# A nanobody interface on a BNR/Asp-box repeat protein

The target is a BNR/Asp-box repeat protein from Prevotellaceae, and the chain considered here may be a single domain of it.

Target sequence: MGQIVNFGREMIRINSEKNRIEYSTNGGNTWHSRYSGSNAGEFYSLCDYGNELLACTSKGVYYSKNGGISWHSRYTGSTAGDFKEITVQGNELLAQTSKGLYYSKNGGISWHRR

The binder is a nanobody (VHH) of 119 residues, with the starting sequence: QVQLQESGGGLVQAGGSLRLSCAASGFSIDGNLMGWYRQAPGKEREFVAAIIFGDRTFYADSVKGRFTISRDNAKNTVYLQMNSLKPEDTAVYYCAAIDDSGPDSYRYWGQGTQVTVSS

The site on the target comprises the strand residues Tyr49, Glu52, Tyr63, His72, Ser73, Arg74 and Tyr75, and the loop residues Asn39, Asn51, Lys65, Trp71, Lys105, Asn106, Gly107 and Ile109. Numbering runs sequentially along each chain and follows no antibody scheme.

All structures and effects described here are computed predictions, and binding has not been measured. A script chooses the changes, and each variant is built from and compared with the best design so far, called the parent.

## The CDR3 contact and the CDR2 flank

The first variant carries D100Y in CDR3. In the parent, the binder's Asp100 packs against target residues Tyr63, Lys65 and His72, forming a hydrogen bond to Tyr63, a salt bridge with Lys65 and a backbone hydrogen bond to His72. Owing to D100Y, the complex is predicted to weaken, and the parent is kept. The variant cannot be placed reliably on the target, probably because tyrosine removes the charge that pairs with Lys65 and adds considerable bulk.

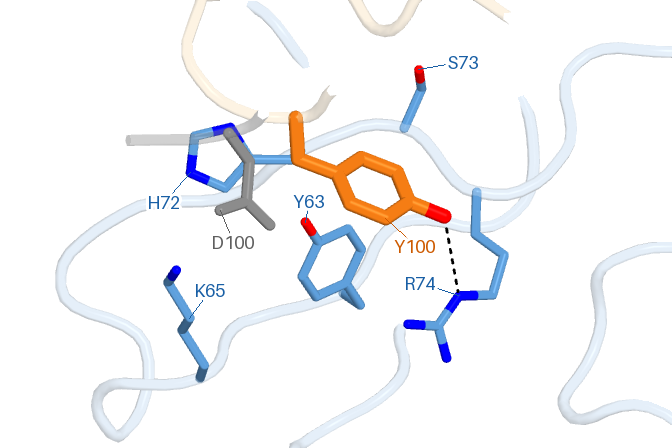
D100Y, with the old side chain in gray, the new one in orange, and target residues Tyr63, Lys65, His72, Ser73 and Arg74 in blue. Only one of the repeated predictions is pictured each time, with dashes for its possible hydrogen bonds; some don't hold up in repeat predictions, and the text doesn't count them.

P103T replaces a CDR3 proline that only grazes the target's His72. The change is expected to make the nanobody bind less well, and it is dropped. No dependable bound arrangement emerges. Proline restricts the backbone, so its contribution may lie in shaping the loop that carries Asp100.

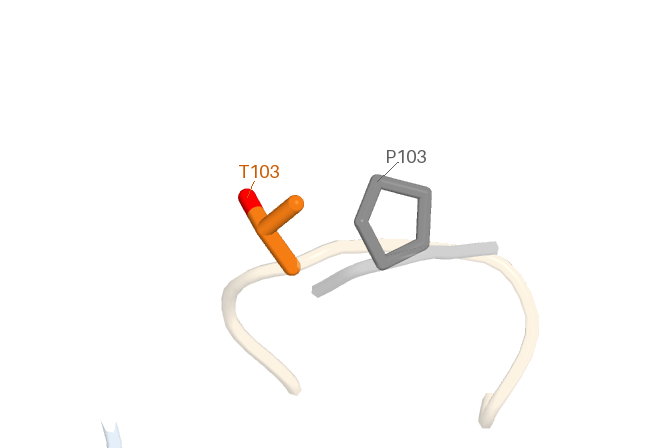
P103T, with the variant laid onto the parent's pose.

F58Q alters CDR2, where Phe58 rests against the target's Tyr49, Asn106 and Gly107. It leaves the nanobody a weaker binder in the prediction, so phenylalanine stays. The variant's position on the target is uncertain, but a flexible, polar glutamine is plausibly a poor substitute for a flat ring lying between a tyrosine and a glycine-containing loop.

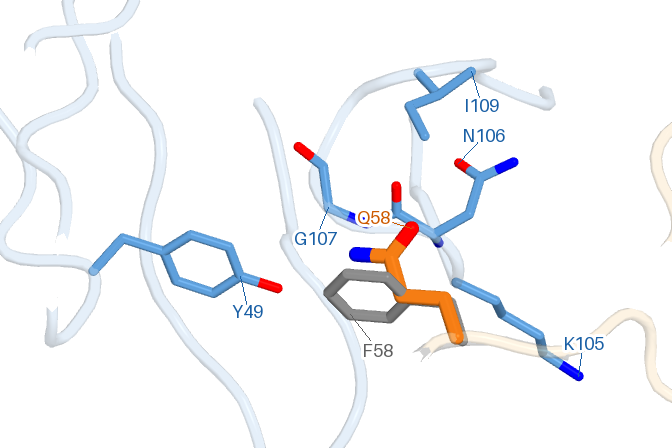
F58Q superimposed on the parent's pose, with target residues Tyr49, Lys105, Asn106, Gly107 and Ile109.

N32P+G54R combines a change at Asn32 of CDR1, which lightly touches the target's Lys65, with one at Gly54 of CDR2, which brushes the target's Asn51. If the binder undergoes both, its complex is predicted to form less readily, and neither is retained. The new contacts cannot be assigned. Proline could distort CDR1, or arginine could crowd the CDR2 turn, but the two effects are not separable here.

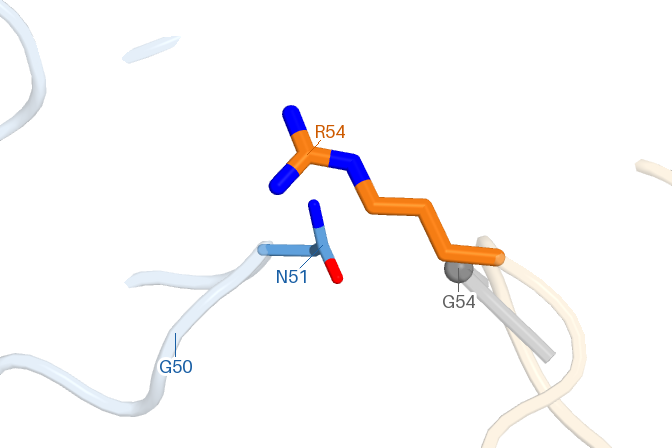
G54R laid onto the parent's pose, beside target residues Gly50 and Asn51.

## The CDR3 loop and position 33 of CDR1

I98V shortens a side chain near the base of CDR3 that has only marginal contact with the target's Tyr63. Owing to this change, the modelled complex strengthens, and the variant becomes the parent. Val98 remains at the fringe of Tyr63, while the binder's Arg107 gains a hydrogen bond to the backbone of the target's Ser73. Valine keeps the branched, hydrophobic character of isoleucine with one carbon fewer, which may let CDR3 settle more favorably against the strand.

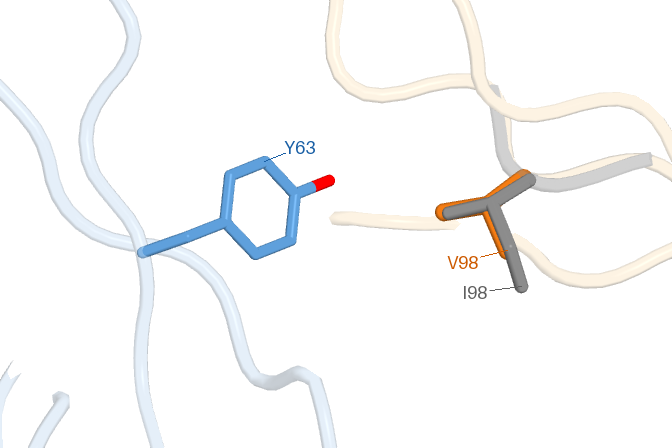
I98V beside the target's Tyr63.

G102L adds a large hydrophobic side chain where CDR3 scarcely meets the target's His72. According to the prediction, it makes the nanobody bind far worse, and the parent stands. No well-defined complex is obtained. Glycine permits backbone angles that are unfavorable for leucine, and the loop may need them in order to turn.

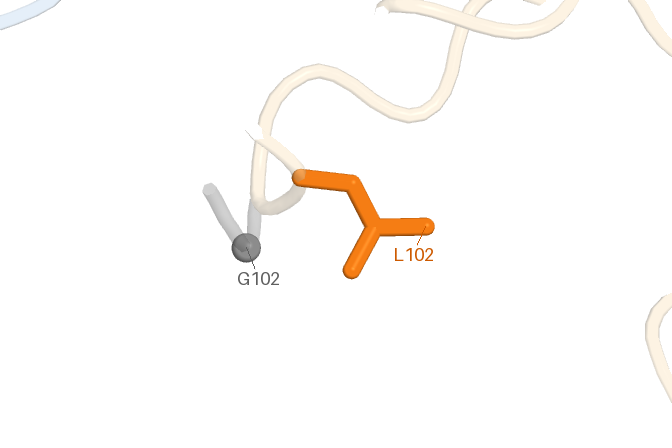
G102L in the binder's CDR3.

L33Q replaces a CDR1 leucine that lies against the target's Ile109. The change leaves the nanobody about as good a binder in the computed comparison, and it is not adopted. Gln33 preserves the packing on Ile109 and adds a hydrogen bond to the target's Arg74, while the binder's Asp100 loses its packing against Lys65 but keeps the salt bridge. The gain and the loss may roughly cancel.

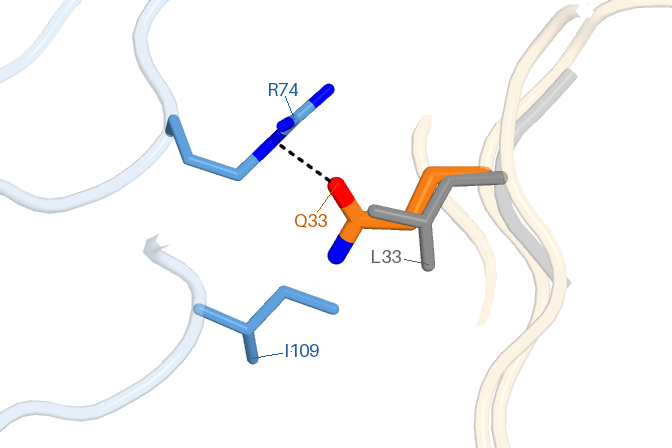
L33Q with target residues Arg74 and Ile109.

V98G removes the side chain of the binder's Val98, which just reaches the target's Tyr63. If the binder undergoes this change, the complex is expected to form much less readily, so valine is kept. The variant finds no trustworthy placement. Taken with I98V, this suggests that position 98 supports CDR3: a modest reduction in size helps, whereas glycine may leave a cavity and loosen the backbone.

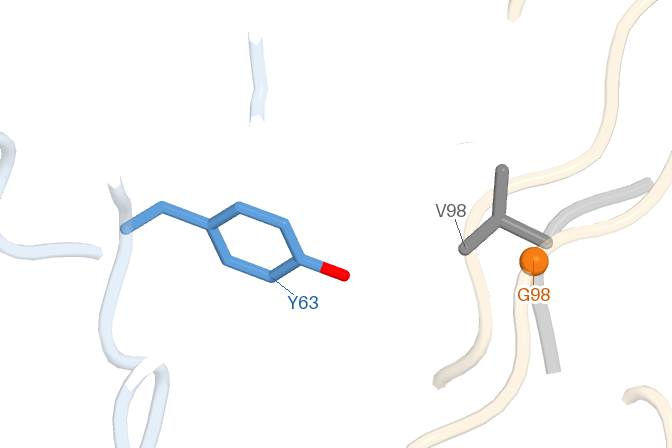
V98G beside the target's Tyr63.

## CDR2 against the target's Asn51 and Lys65

F53D+D100Y changes two binder residues that share the target's Lys65. Phe53 packs against it and against Asn51 and Glu52, while Asp100 pairs with its charge and bonds to Tyr63 and His72. Owing to the two changes, the predicted complex weakens greatly, and both are discarded. Its geometry is unresolved. D100Y was unfavorable alone in an earlier parent, and Asp53 might be repelled by the target's Glu52, but the share of each is unknown.

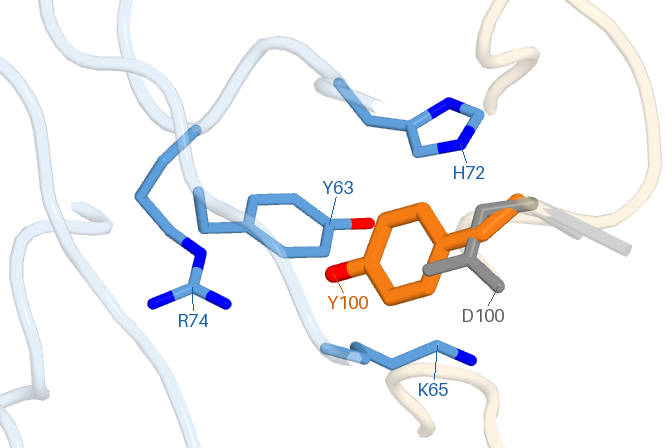
D100Y from the double variant, laid onto the parent's pose with target residues Tyr63, Lys65, His72 and Arg74.

F53W enlarges the ring that covers the target's Asn51, Glu52 and Lys65. This is computed to make the nanobody bind worse, and Phe53 remains. Trp53 packs against Asn51 and Lys65 and makes a backbone hydrogen bond to Asn51, and the binder's Arg56 gains a bond to the backbone of the target's Tyr49. However, the packing on Glu52 disappears, and in CDR3 Asp100 stops packing on Lys65 and Ser105 loses its hydrogen bond to His72. The larger ring may shift the binder at the expense of CDR3.

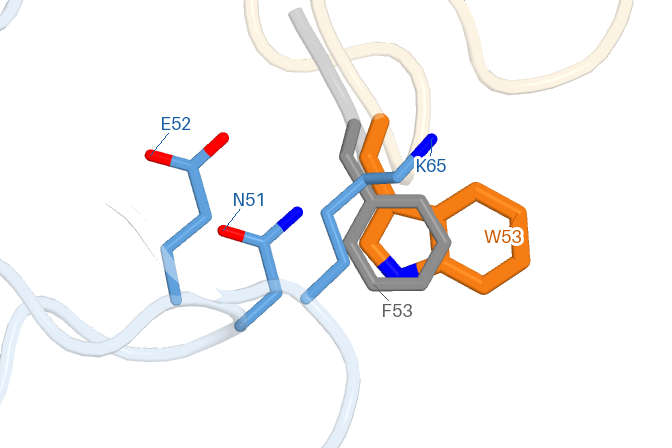
F53W with target residues Asn51, Glu52 and Lys65.

I52R+F53W joins the same tryptophan to a change at the binder's Ile52, which makes glancing contact with the target's Tyr49, Glu52 and Arg74. The pair leaves the nanobody a far weaker predicted binder and is not carried forward. No credible binding mode is found. Because the loss exceeds that of F53W alone, Arg52 probably adds to it, perhaps by bringing a long, positive side chain near Arg74.

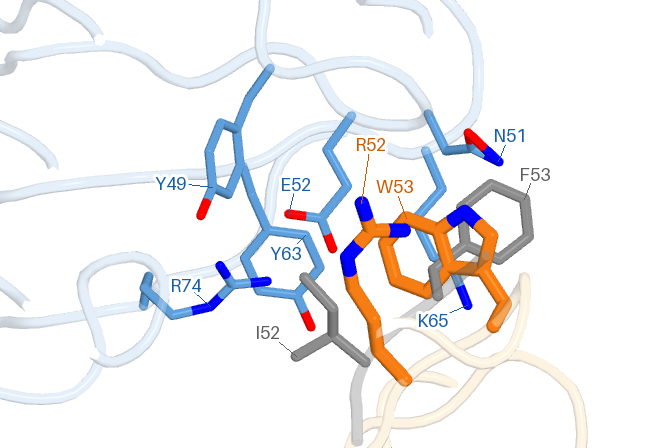
I52R+F53W superimposed on the parent's pose, with target residues Tyr49, Asn51, Glu52, Tyr63, Lys65 and Arg74.

## The target strand from His72 to Arg74 and its surroundings

L33Q+D104E changes the leucine that rests on the target's Ile109, together with a CDR3 aspartate in faint contact with the target's His72. If the binder undergoes both changes, its complex is predicted to form more readily, and this variant becomes the parent. Gln33 again bonds to Arg74 and packs on Ile109, Asp100 again loses its packing on Lys65, and Glu104 hardly touches His72. Since L33Q alone was neutral in the same parent, the gain appears to require D104E, by itself or together with Gln33. The contacts do not show why.

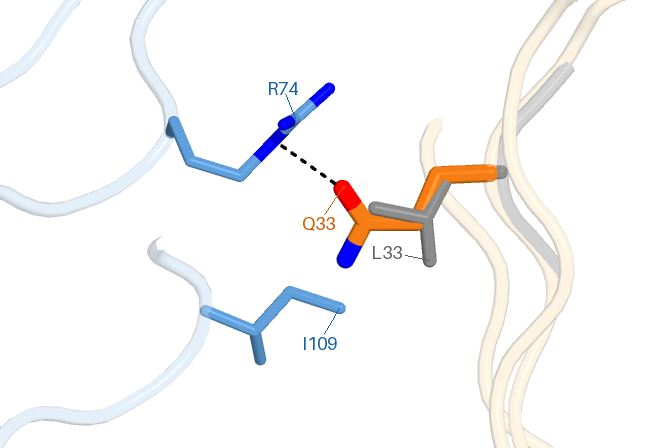
L33Q from the double variant, with target residues Arg74 and Ile109.

G54Y+R107F places aromatic rings at the binder's Gly54, on the edge of the target's Asn51, and at Arg107, which now bonds to both the backbone and the side chain of the target's Ser73. Owing to these changes, the complex is expected to weaken sharply, and the parent is retained. The bound position is no longer clear. A phenylalanine side chain cannot supply the bonds to Ser73, although the loss of glycine from the CDR2 turn may also contribute.

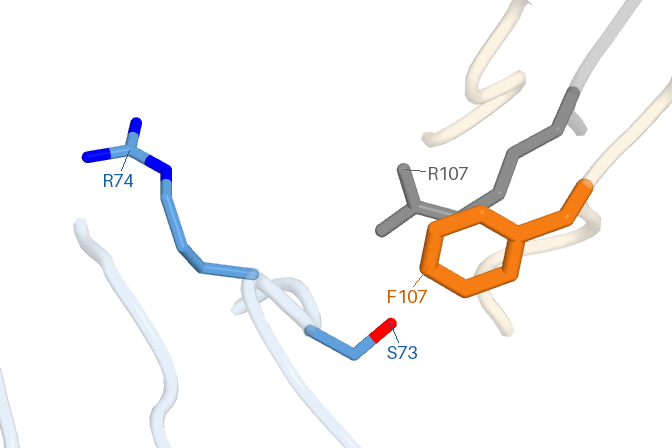
R107F with target residues Ser73 and Arg74.

F53T puts a small polar residue in place of the ring lying over the target's Asn51, Glu52 and Lys65. In the model it makes the nanobody bind worse, and it is set aside. Thr53 still contacts these residues and adds a hydrogen bond to Glu52, while the binder's Ser105 exchanges its hydrogen bond to His72 for simple packing. Tryptophan and threonine both cost this bond, which suggests that phenylalanine has a size that keeps CDR2 and CDR3 seated together.

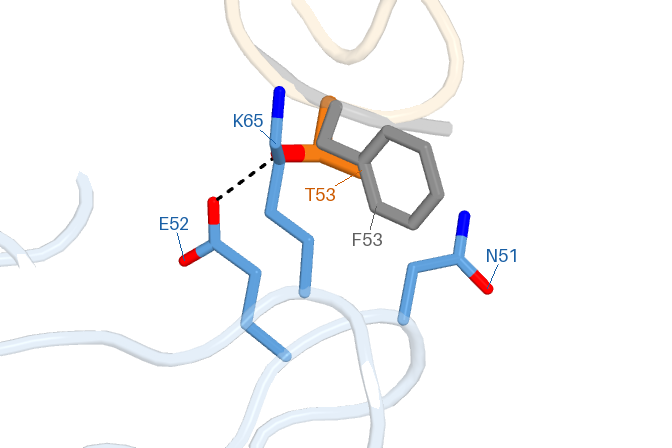
F53T with target residues Asn51, Glu52 and Lys65.

D100Q substitutes a longer, neutral amide for the carboxylate of Asp100, the residue that bonds to the target's Tyr63, Lys65 and His72. The change leaves the nanobody a much weaker binder by prediction, so aspartate is kept. The variant cannot be positioned with confidence. Glutamine, like tyrosine, can form hydrogen bonds but no salt bridge, so both results point to a need for a compact negative side chain beside Lys65.

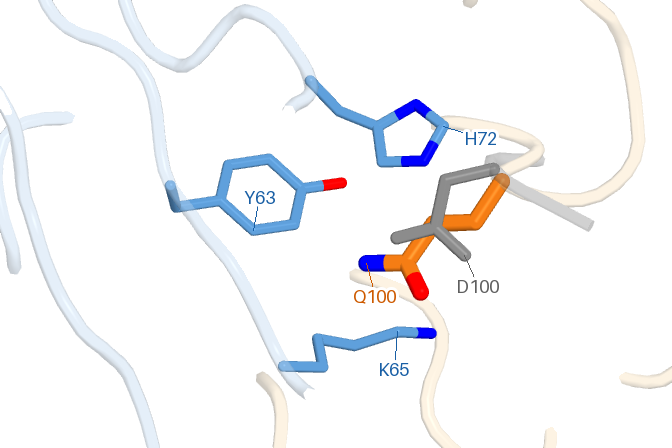
D100Q laid onto the parent's pose, with target residues Tyr63, Lys65 and His72.

Y106K replaces a CDR3 tyrosine that has no consistent contact with the target. If the binder undergoes this change, the modelled complex forms more readily, and the variant is adopted. Lys106 has no lasting contact either, so the interface does not explain the gain. An indirect effect on loop conformation or local charge is possible.

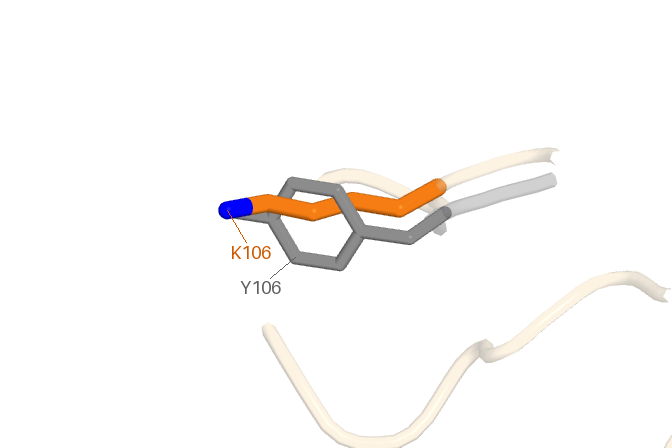
Y106K in the binder's CDR3.

## The assembled interface

The best design carries L33Q+I98V+D104E+Y106K. It is predicted to bind far better than the starting nanobody, although confidence in its modelled interface is only moderate.

Final sequence: QVQLQESGGGLVQAGGSLRLSCAASGFSIDGNQMGWYRQAPGKEREFVAAIIFGDRTFYADSVKGRFTISRDNAKNTVYLQMNSLKPEDTAVYYCAAVDDSGPESKRYWGQGTQVTVSS

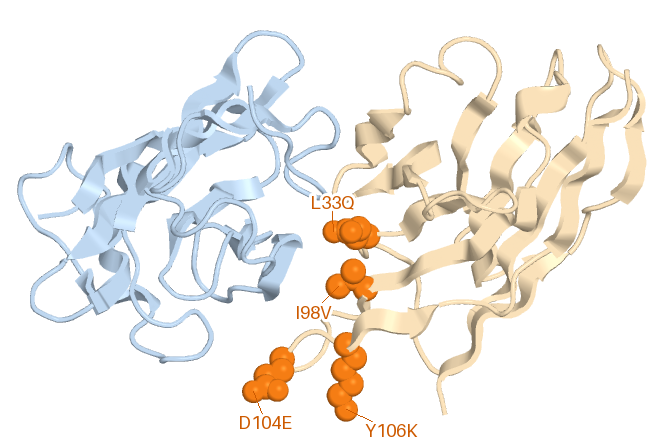
The whole final complex, with the target in pale blue, the binder in pale orange and the side chains that differ from the start as orange spheres.

The predictions favor a binder that combines polar anchors in CDR3 with aromatic packing in CDR2. In CDR3, Asp100 supplies a short acidic side chain to the target's Tyr63, Lys65 and His72, and Arg107 donates hydrogen bonds to Ser73. In CDR2, Phe53 covers the target's Asn51, Glu52 and Lys65, and Phe58 covers Tyr49, Asn106 and Gly107. Binder position 33 accepts leucine or glutamine against Ile109, with glutamine also reaching Arg74. The binder's Gly31, Phe47, Arg56 and Asp61 contact the target's Lys65, Asn106, Tyr49 and Lys105 respectively, but their importance is untested.

Behind these contacts, the predictions favor valine at binder position 98, Gly102 and Pro103 left in place, Glu104 alongside Gln33, and lysine at 106. They disfavor neutral replacements for Asp100, a polar residue in place of either CDR2 phenylalanine, a larger ring at 53 and glycine at 98. Proline at 32, arginine at 52, bulky residues at 54 and phenylalanine at 107 also warrant caution, although each appears only in a paired change. An added hydrogen bond is not in itself enough to improve predicted binding, particularly when the CDR3 contacts with the target's His72 are disturbed.